Biochemist: A tyrosine sits in a loop of our target, a bacterial YdhG-like domain-containing protein, facing a 79-residue minibinder.

The target sequence is: MTRYIMTEAEKENLINLLDSLVMAAVPKASKVAKYGGTLYTLKPDEKEGQFCGVFPYKAHVQLSFAHGASLDDPDGLLEGGGKFRRHLTYKSTDDVDANVVKRFCKAAIKL

The starting binder is: SEMSADERLEFVAELAFSAEELRNNPELGARILDFIRRVAEESDDPRERRRLRQIRRQFKRDLREALRRSGNAAAAAYQ

Structural biologist: That is the target's Tyr35, met by the binder's first and third helices. All structures and binding effects here are computed estimates, untested by experiment. Each variant is built on and compared with the incumbent, the best design so far. Changes are always in the binder.

Biochemist: What comes of p.Asp6Gln, p.Glu14Gln and p.Arg23Lys together?

Structural biologist: Asp6 lies against target Tyr57, Lys58 and His60, hydrogen-bonding to the Lys58 and Ala59 backbone. Glu14 pairs with target Arg85, and Arg23 with Glu48, close to Lys47. Computed binding falls sharply, and no reliable pose emerges. Removing two interacting carboxylates may be responsible.

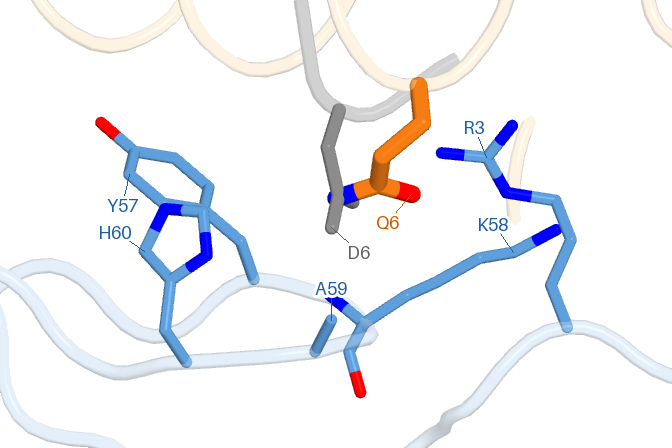
The p.Asp6Gln site with target Tyr57, Lys58, Ala59 and His60; close-ups show old side chains gray, new ones orange and target residues blue. The close-ups each come from a single predicted structure, whose polar contacts are dashed; a bond that most other predictions lack is treated as absent in the text.

Biochemist: And p.Asp6Phe, p.Glu7Pro and p.Glu10Gln?

Structural biologist: Glu7 has no steady partner, while Glu10 touches target Tyr57 and Gln62 and hydrogen-bonds to His60. The modelled interaction gets much weaker, its geometry uncertain. Phenylalanine cannot replace Asp6's hydrogen bonds, and proline may disturb the helix.

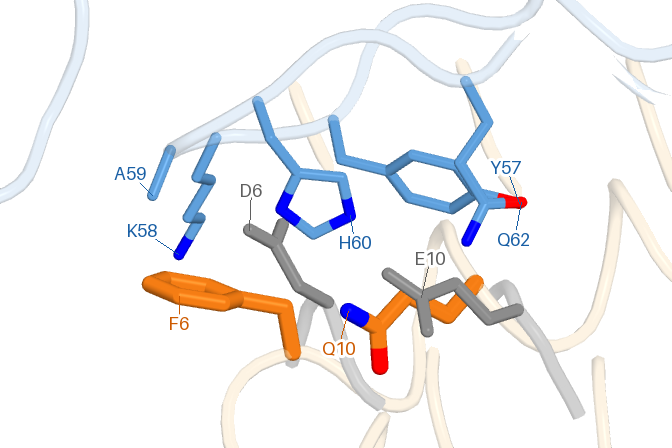
Changes p.Asp6Phe and p.Glu10Gln beside target Tyr57, Lys58, His60 and Gln62.

Biochemist: What about p.Glu10Gly alone?

Structural biologist: This removes the side chain reaching target His60 and is predicted to impair binding severely. The binder finds no dependable placement, plausibly because glycine both forfeits those contacts and loosens the helix.

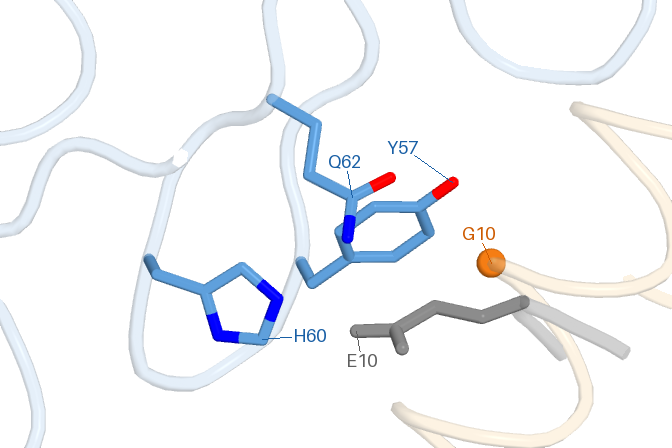
The p.Glu10Gly site with target Tyr57, His60 and Gln62.

Biochemist: Suppose p.Glu10Trp comes with p.Phe17Ile?

Structural biologist: Alongside Glu10's site, this alters a ring nestled among target Lys34, Tyr35, Leu39, Phe55 and Arg85. The pair is computed to be highly unfavorable, with docking unresolved. Tryptophan may crowd a polar spot, or isoleucine underfill the ring's space.

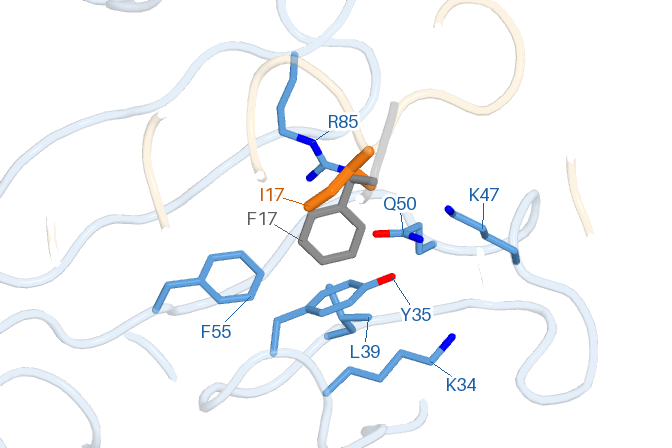
Change p.Phe17Ile among target Lys34, Tyr35, Leu39, Phe55 and Arg85.

Biochemist: How do p.Ala16Ser and p.Glu20Asn fare?

Structural biologist: Ala16 rests on target Tyr35; Glu20 forms a salt bridge with Lys34 and touches Lys47. Computed binding goes down, without a trustworthy pose. Either polarity beside the ring or the lost charge could contribute.

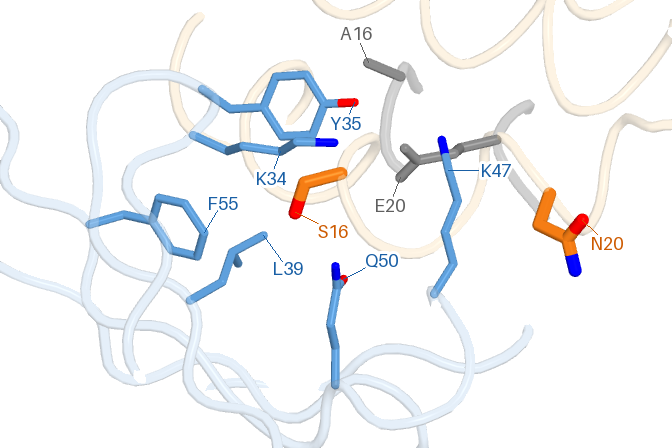
Changes p.Ala16Ser and p.Glu20Asn near target Lys34, Tyr35 and Lys47.

Biochemist: What does p.Ile55Val do?

Structural biologist: Ile55, in the third helix, leans on target Tyr35. The modelled interaction becomes far weaker, and the placement is doubtful. Valine, one carbon smaller, probably covers the ring less well.

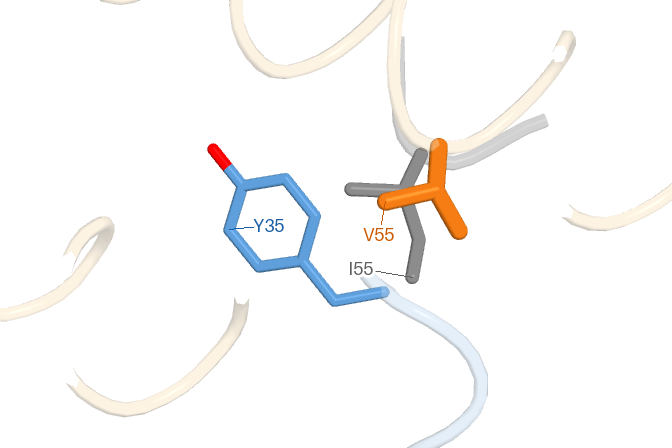
Change p.Ile55Val beside target Tyr35.

Biochemist: Take p.Arg51Lys, p.Gln58Ser and p.Phe59Tyr.

Structural biologist: Arg51 grazes target Gly36, Pro56 and Tyr57. Gln58 lies along Lys34 and Tyr35, hydrogen-bonding to the Ala33 and Tyr35 backbone, and Phe59 touches Tyr35. The combination is predicted to impair binding and yields no clear arrangement. Serine may fall short of that backbone, though no change is isolated.

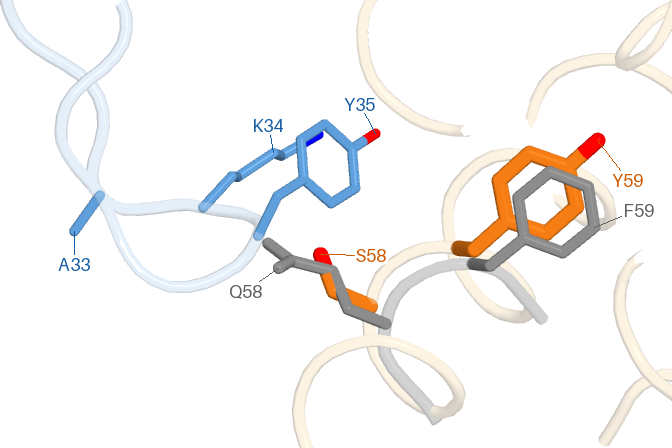
Changes p.Gln58Ser and p.Phe59Tyr near target Ala33, Lys34 and Tyr35.

Biochemist: And p.Asp45Glu with p.Gln58Arg?

Structural biologist: Binder Asp45 forms a salt bridge with target Lys58, while binder Gln58 holds the backbone around Tyr35. Computed binding drops steeply, leaving the pose unsettled. Arginine might be repelled by target Lys34.

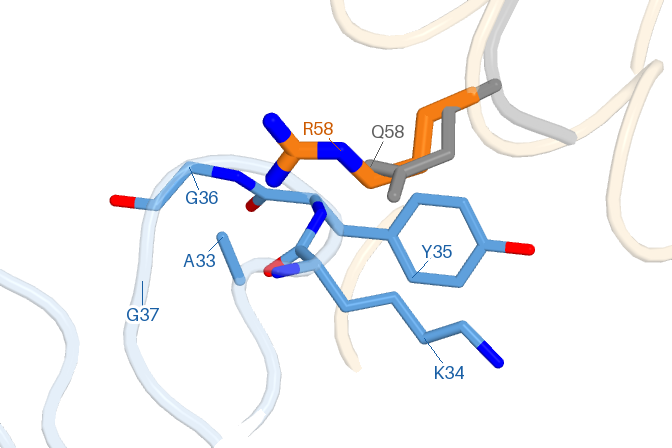
Change p.Gln58Arg, laid onto the earlier pose, near target Ala33, Lys34 and Tyr35.

Biochemist: What of p.Phe59Ile by itself?

Structural biologist: Phe59's only target partner is Tyr35. The change is computed to be unfavorable, with no secure docking. A branched side chain may fit there less well than a flat ring.

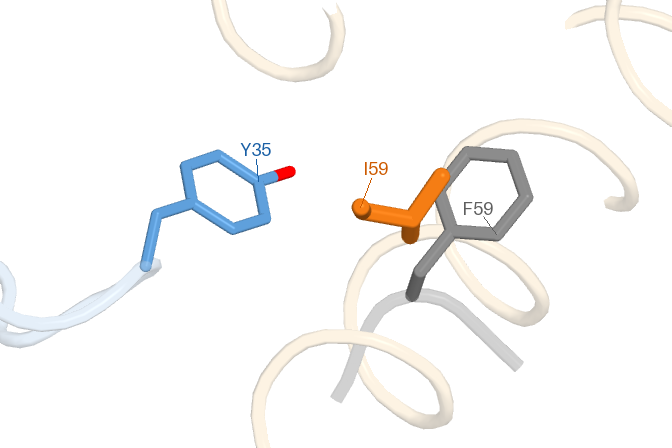
Change p.Phe59Ile beside target Tyr35.

Biochemist: How about p.Ala13Val?

Structural biologist: Ala13 only brushes target Tyr35 and Tyr57. The modelled interaction gets much stronger, making this the incumbent. Val13 lightly touches both tyrosines and Phe55. Binder Arg51 gains contact with Gly36 and a hydrogen bond to Tyr35's backbone, while binder Asp62 loses its bond to Tyr35. Valine probably fills a hydrophobic gap, though its light contacts hardly explain so large a gain.

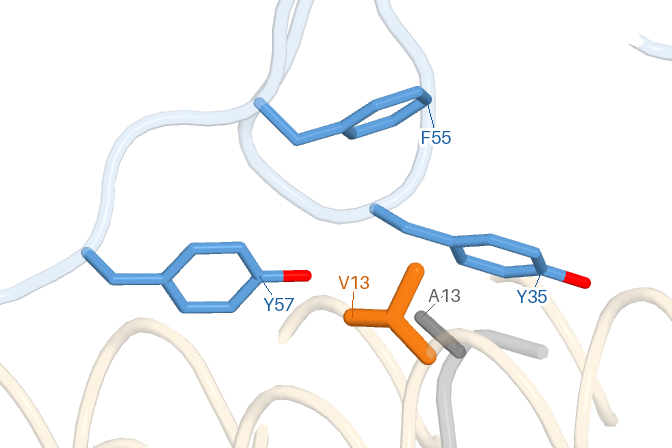
Change p.Ala13Val among target Tyr35, Phe55 and Tyr57.

Biochemist: On that background, what about p.Asp6Phe and p.Phe17Arg?

Structural biologist: Asp6 holds the target's Lys58 loop, and Phe17 occupies the patch around Leu39. Together the changes are predicted to impair binding greatly, and no convincing pose forms. They likely cost hydrogen bonds and put charge on a greasy surface beside Arg85.

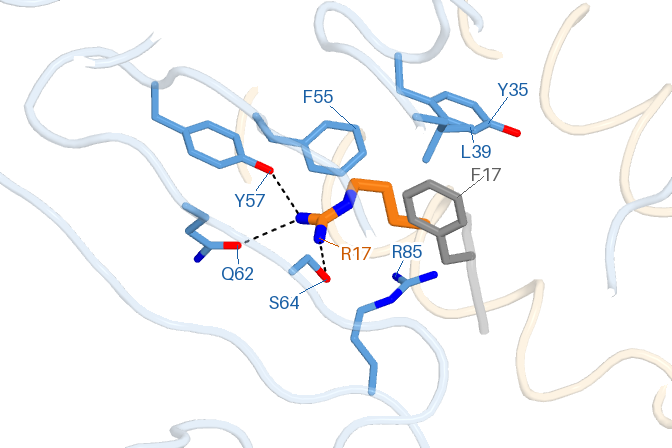
Change p.Phe17Arg near target Tyr35, Leu39, Phe55 and Arg85.

Biochemist: And p.Ala16Met with p.Ile55Gln?

Structural biologist: Both original residues flank target Tyr35. Computed binding goes far down, with the complex poorly defined. Methionine may be too bulky, or glutamine too polar.

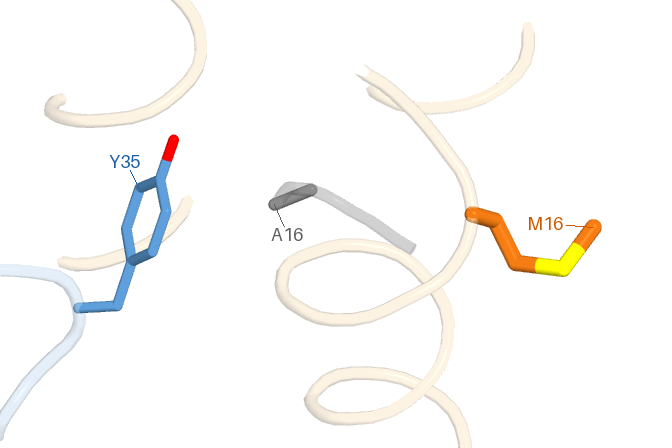
Change p.Ala16Met, laid onto the earlier pose, beside target Tyr35.

Biochemist: What happens with p.Val13Ala, p.Phe17Ser and p.Glu20Gln?

Structural biologist: Val13 and Phe17 face the target's aromatic patch; Glu20 pairs with Lys34 and now hydrogen-bonds to Tyr35. The set is computed to be very unfavorable, lacking a credible pose. It undoes the valine gain and probably strips further hydrophobic cover.

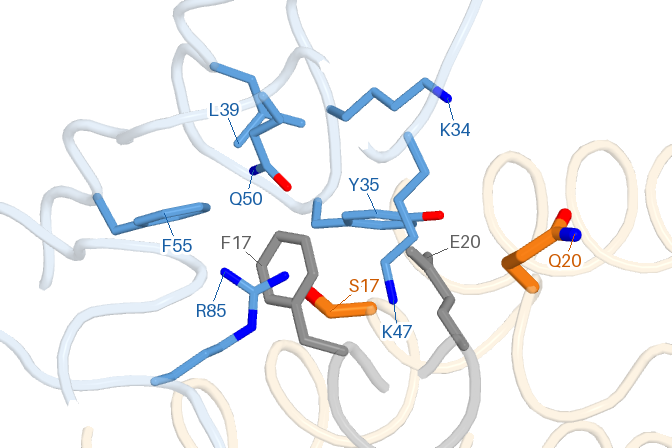
Changes p.Phe17Ser and p.Glu20Gln near target Lys34, Tyr35, Leu39 and Phe55.

Biochemist: Consider p.Asp6Glu, p.Leu9Glu and p.Ile55Val.

Structural biologist: Asp6 grips the target's Lys58 loop, Leu9 touches Tyr57, and Ile55 touches Tyr35. The modelled interaction gets weaker. The binder shifts: Glu6 has no steady partner, Glu9 contacts Tyr57 with a backbone hydrogen bond, and Val55 still meets Tyr35, but Phe17 leaves Lys34 and Tyr35. Charge alone seems insufficient at position 6, although p.Ile55Val is already unfavorable by itself.

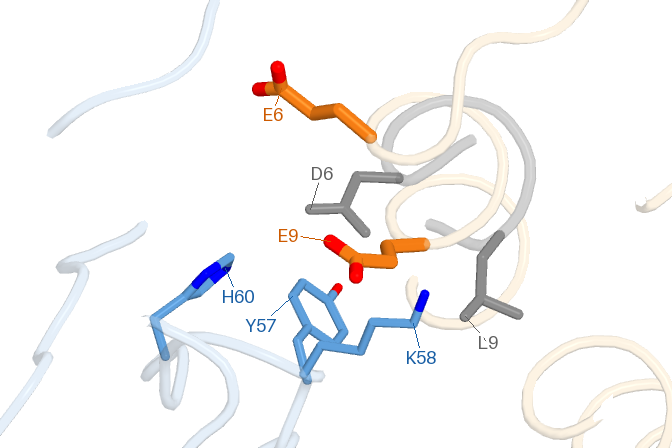
Changes p.Asp6Glu and p.Leu9Glu near target Tyr57, Lys58 and His60, with the old binder laid onto the new pose.

Biochemist: What about p.Ala16Gly, p.Glu20Asp and p.Glu21Asp?

Structural biologist: Ala16 meets target Tyr35, Glu20 reaches Lys34 and Tyr35, and Glu21 skims Lys47. Computed binding plunges, and the placement is unreliable. Shorter acids may miss their partners, and glycine may destabilize the helix.

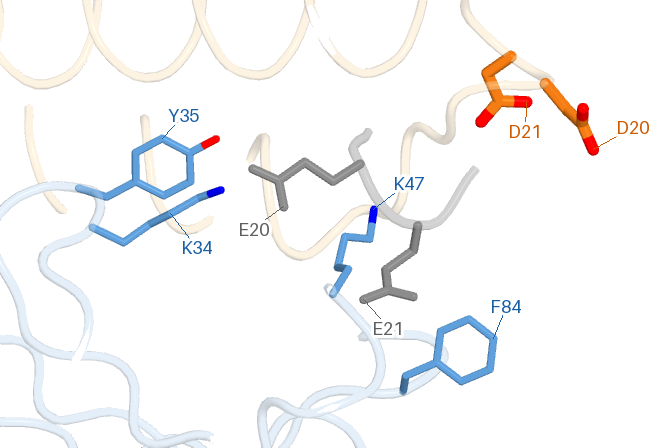
Changes p.Glu20Asp and p.Glu21Asp, laid onto the earlier pose, near target Lys34, Tyr35 and Lys47.

Biochemist: And p.Ala5Ser with p.Arg23Gln?

Structural biologist: Neither residue steadily contacts the target in the incumbent. The pair is predicted to improve binding and is carried forward. Ser5 grazes target Lys58, Gln23 stays free, and binder Arg51 gains contact with Tyr57. These small differences do not clearly explain the gain.

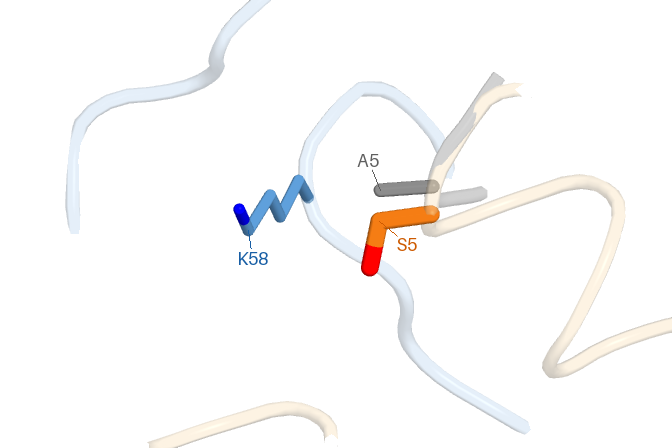
Change p.Ala5Ser near target Lys58.

Biochemist: How do p.Glu21Trp, p.Arg51Ser and p.Ile55Met compare?

Structural biologist: Glu21 now touches target Phe84. Arg51 hydrogen-bonds to the Tyr35 and Pro56 backbone and lies against Gly36 and Tyr57, and Ile55 meets Tyr35. The modelled interaction gets much weaker. Met55 keeps that contact, but Trp21 and Ser51 have no steady partners. Losing arginine's reach across two loops is a likely contributor.

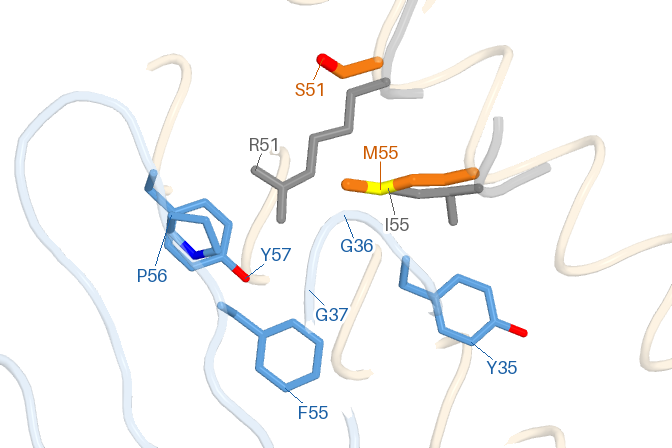
Changes p.Arg51Ser and p.Ile55Met near target Tyr35, Gly36, Pro56 and Tyr57.

Biochemist: What about p.Asp6Asn and p.Phe17Leu?

Structural biologist: Asp6 bonds to the target backbone at Lys58 and Ala59, and Phe17 spans the patch from Lys34 to Arg85. These changes are computed to be unfavorable. Asn6 retains only Lys58, while Leu17 keeps the hydrophobic partners but loses Lys34. Both look like partial substitutes, so either could carry the cost.

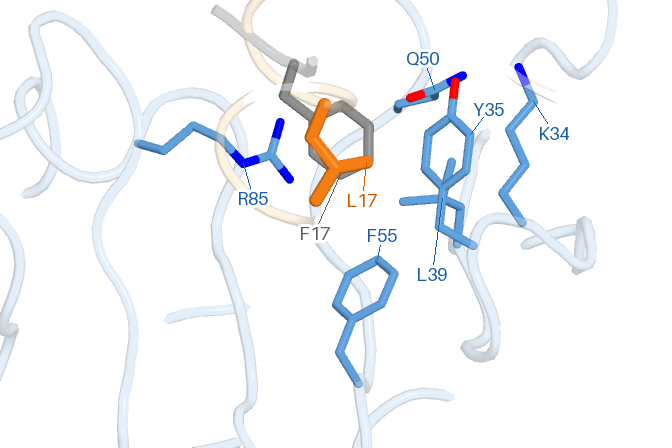
Change p.Phe17Leu among target Lys34, Tyr35, Leu39, Phe55 and Arg85.

Biochemist: And p.Gln54Ile, p.Gln58Asp and p.Ser70Ala?

Structural biologist: Gln54 and Ser70 have no steady target contacts; Gln58 bonds to the Ala33 and Tyr35 backbone. Computed binding goes up, giving a new incumbent. Ile54 settles against Tyr35, Asp58 keeps the Tyr35 backbone bond and Lys34 contact, and Ala70 stays free. Glu20 loses its bonds to Lys34 and Tyr35, and Phe17 its Lys34 contact. Extra ring cover and an acid near Lys34 may outweigh that, but the credit cannot be divided.

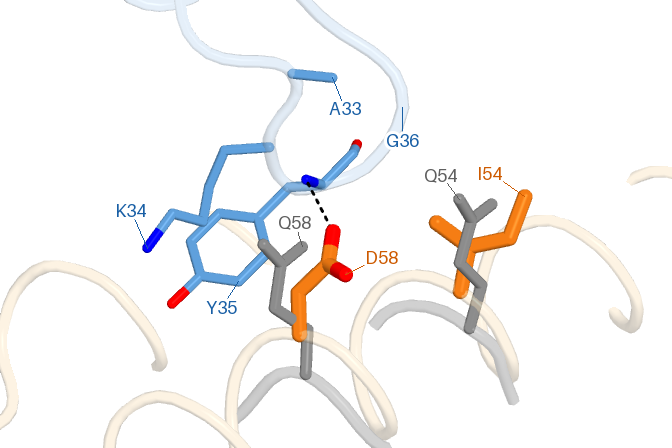
Changes p.Gln54Ile and p.Gln58Asp near target Ala33, Lys34 and Tyr35.

Biochemist: Which design is best overall?

Structural biologist: That one, carrying p.Ala5Ser, p.Ala13Val, p.Arg23Gln, p.Gln54Ile, p.Gln58Asp and p.Ser70Ala. Its predicted binding is far stronger than the start's, and its interface is modelled with confidence.

Its sequence is: SEMSSDERLEFVVELAFSAEELQNNPELGARILDFIRRVAEESDDPRERRRLRIIRRDFKRDLREALRRAGNAAAAAYQ

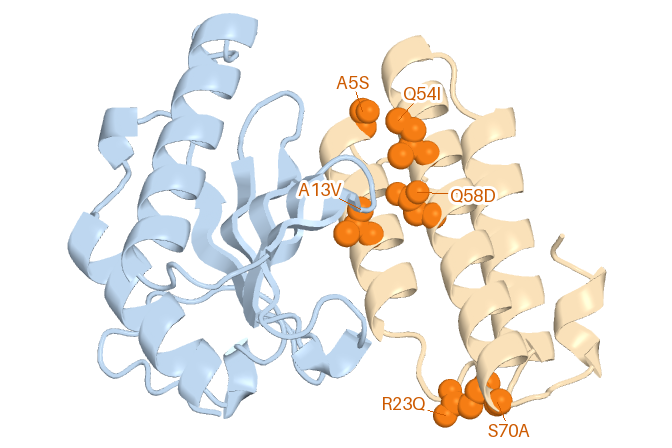
The final complex, with the target pale blue, the binder pale orange and side chains differing from the start as orange spheres.

Biochemist: So what does this target want?

Structural biologist: The predictions favor a close hydrophobic collar around target Tyr35, made from binder Val13, Ala16, Phe17, Ile54 and Ile55, with Phe17 extending to Leu39, Phe55 and Arg85. Single changes support valine at 13, isoleucine at 55, phenylalanine at 59 and glutamate at 10, although Phe59 is not among the final contacts. The other preferences rest on combined changes and modelled contacts.

Around that collar, they favor polar side chains of the right reach. Binder Asp6 holds the target's Lys58 and Ala59 backbone, Glu10 bonds to His60, and Arg51 links the Tyr35 and Pro56 backbone, while Leu9 covers Tyr57. Binder Asp58 and Asp62 face target Lys34, Asp45 pairs with Lys58, and Arg47 with Glu8.

The models argue against shrinking Ile55, putting polar or charged residues at 17, and introducing glycine into the first helix. They also discourage replacing Asp6 or Arg51, since every variant that does so is predicted to bind more weakly, even with similar side chains.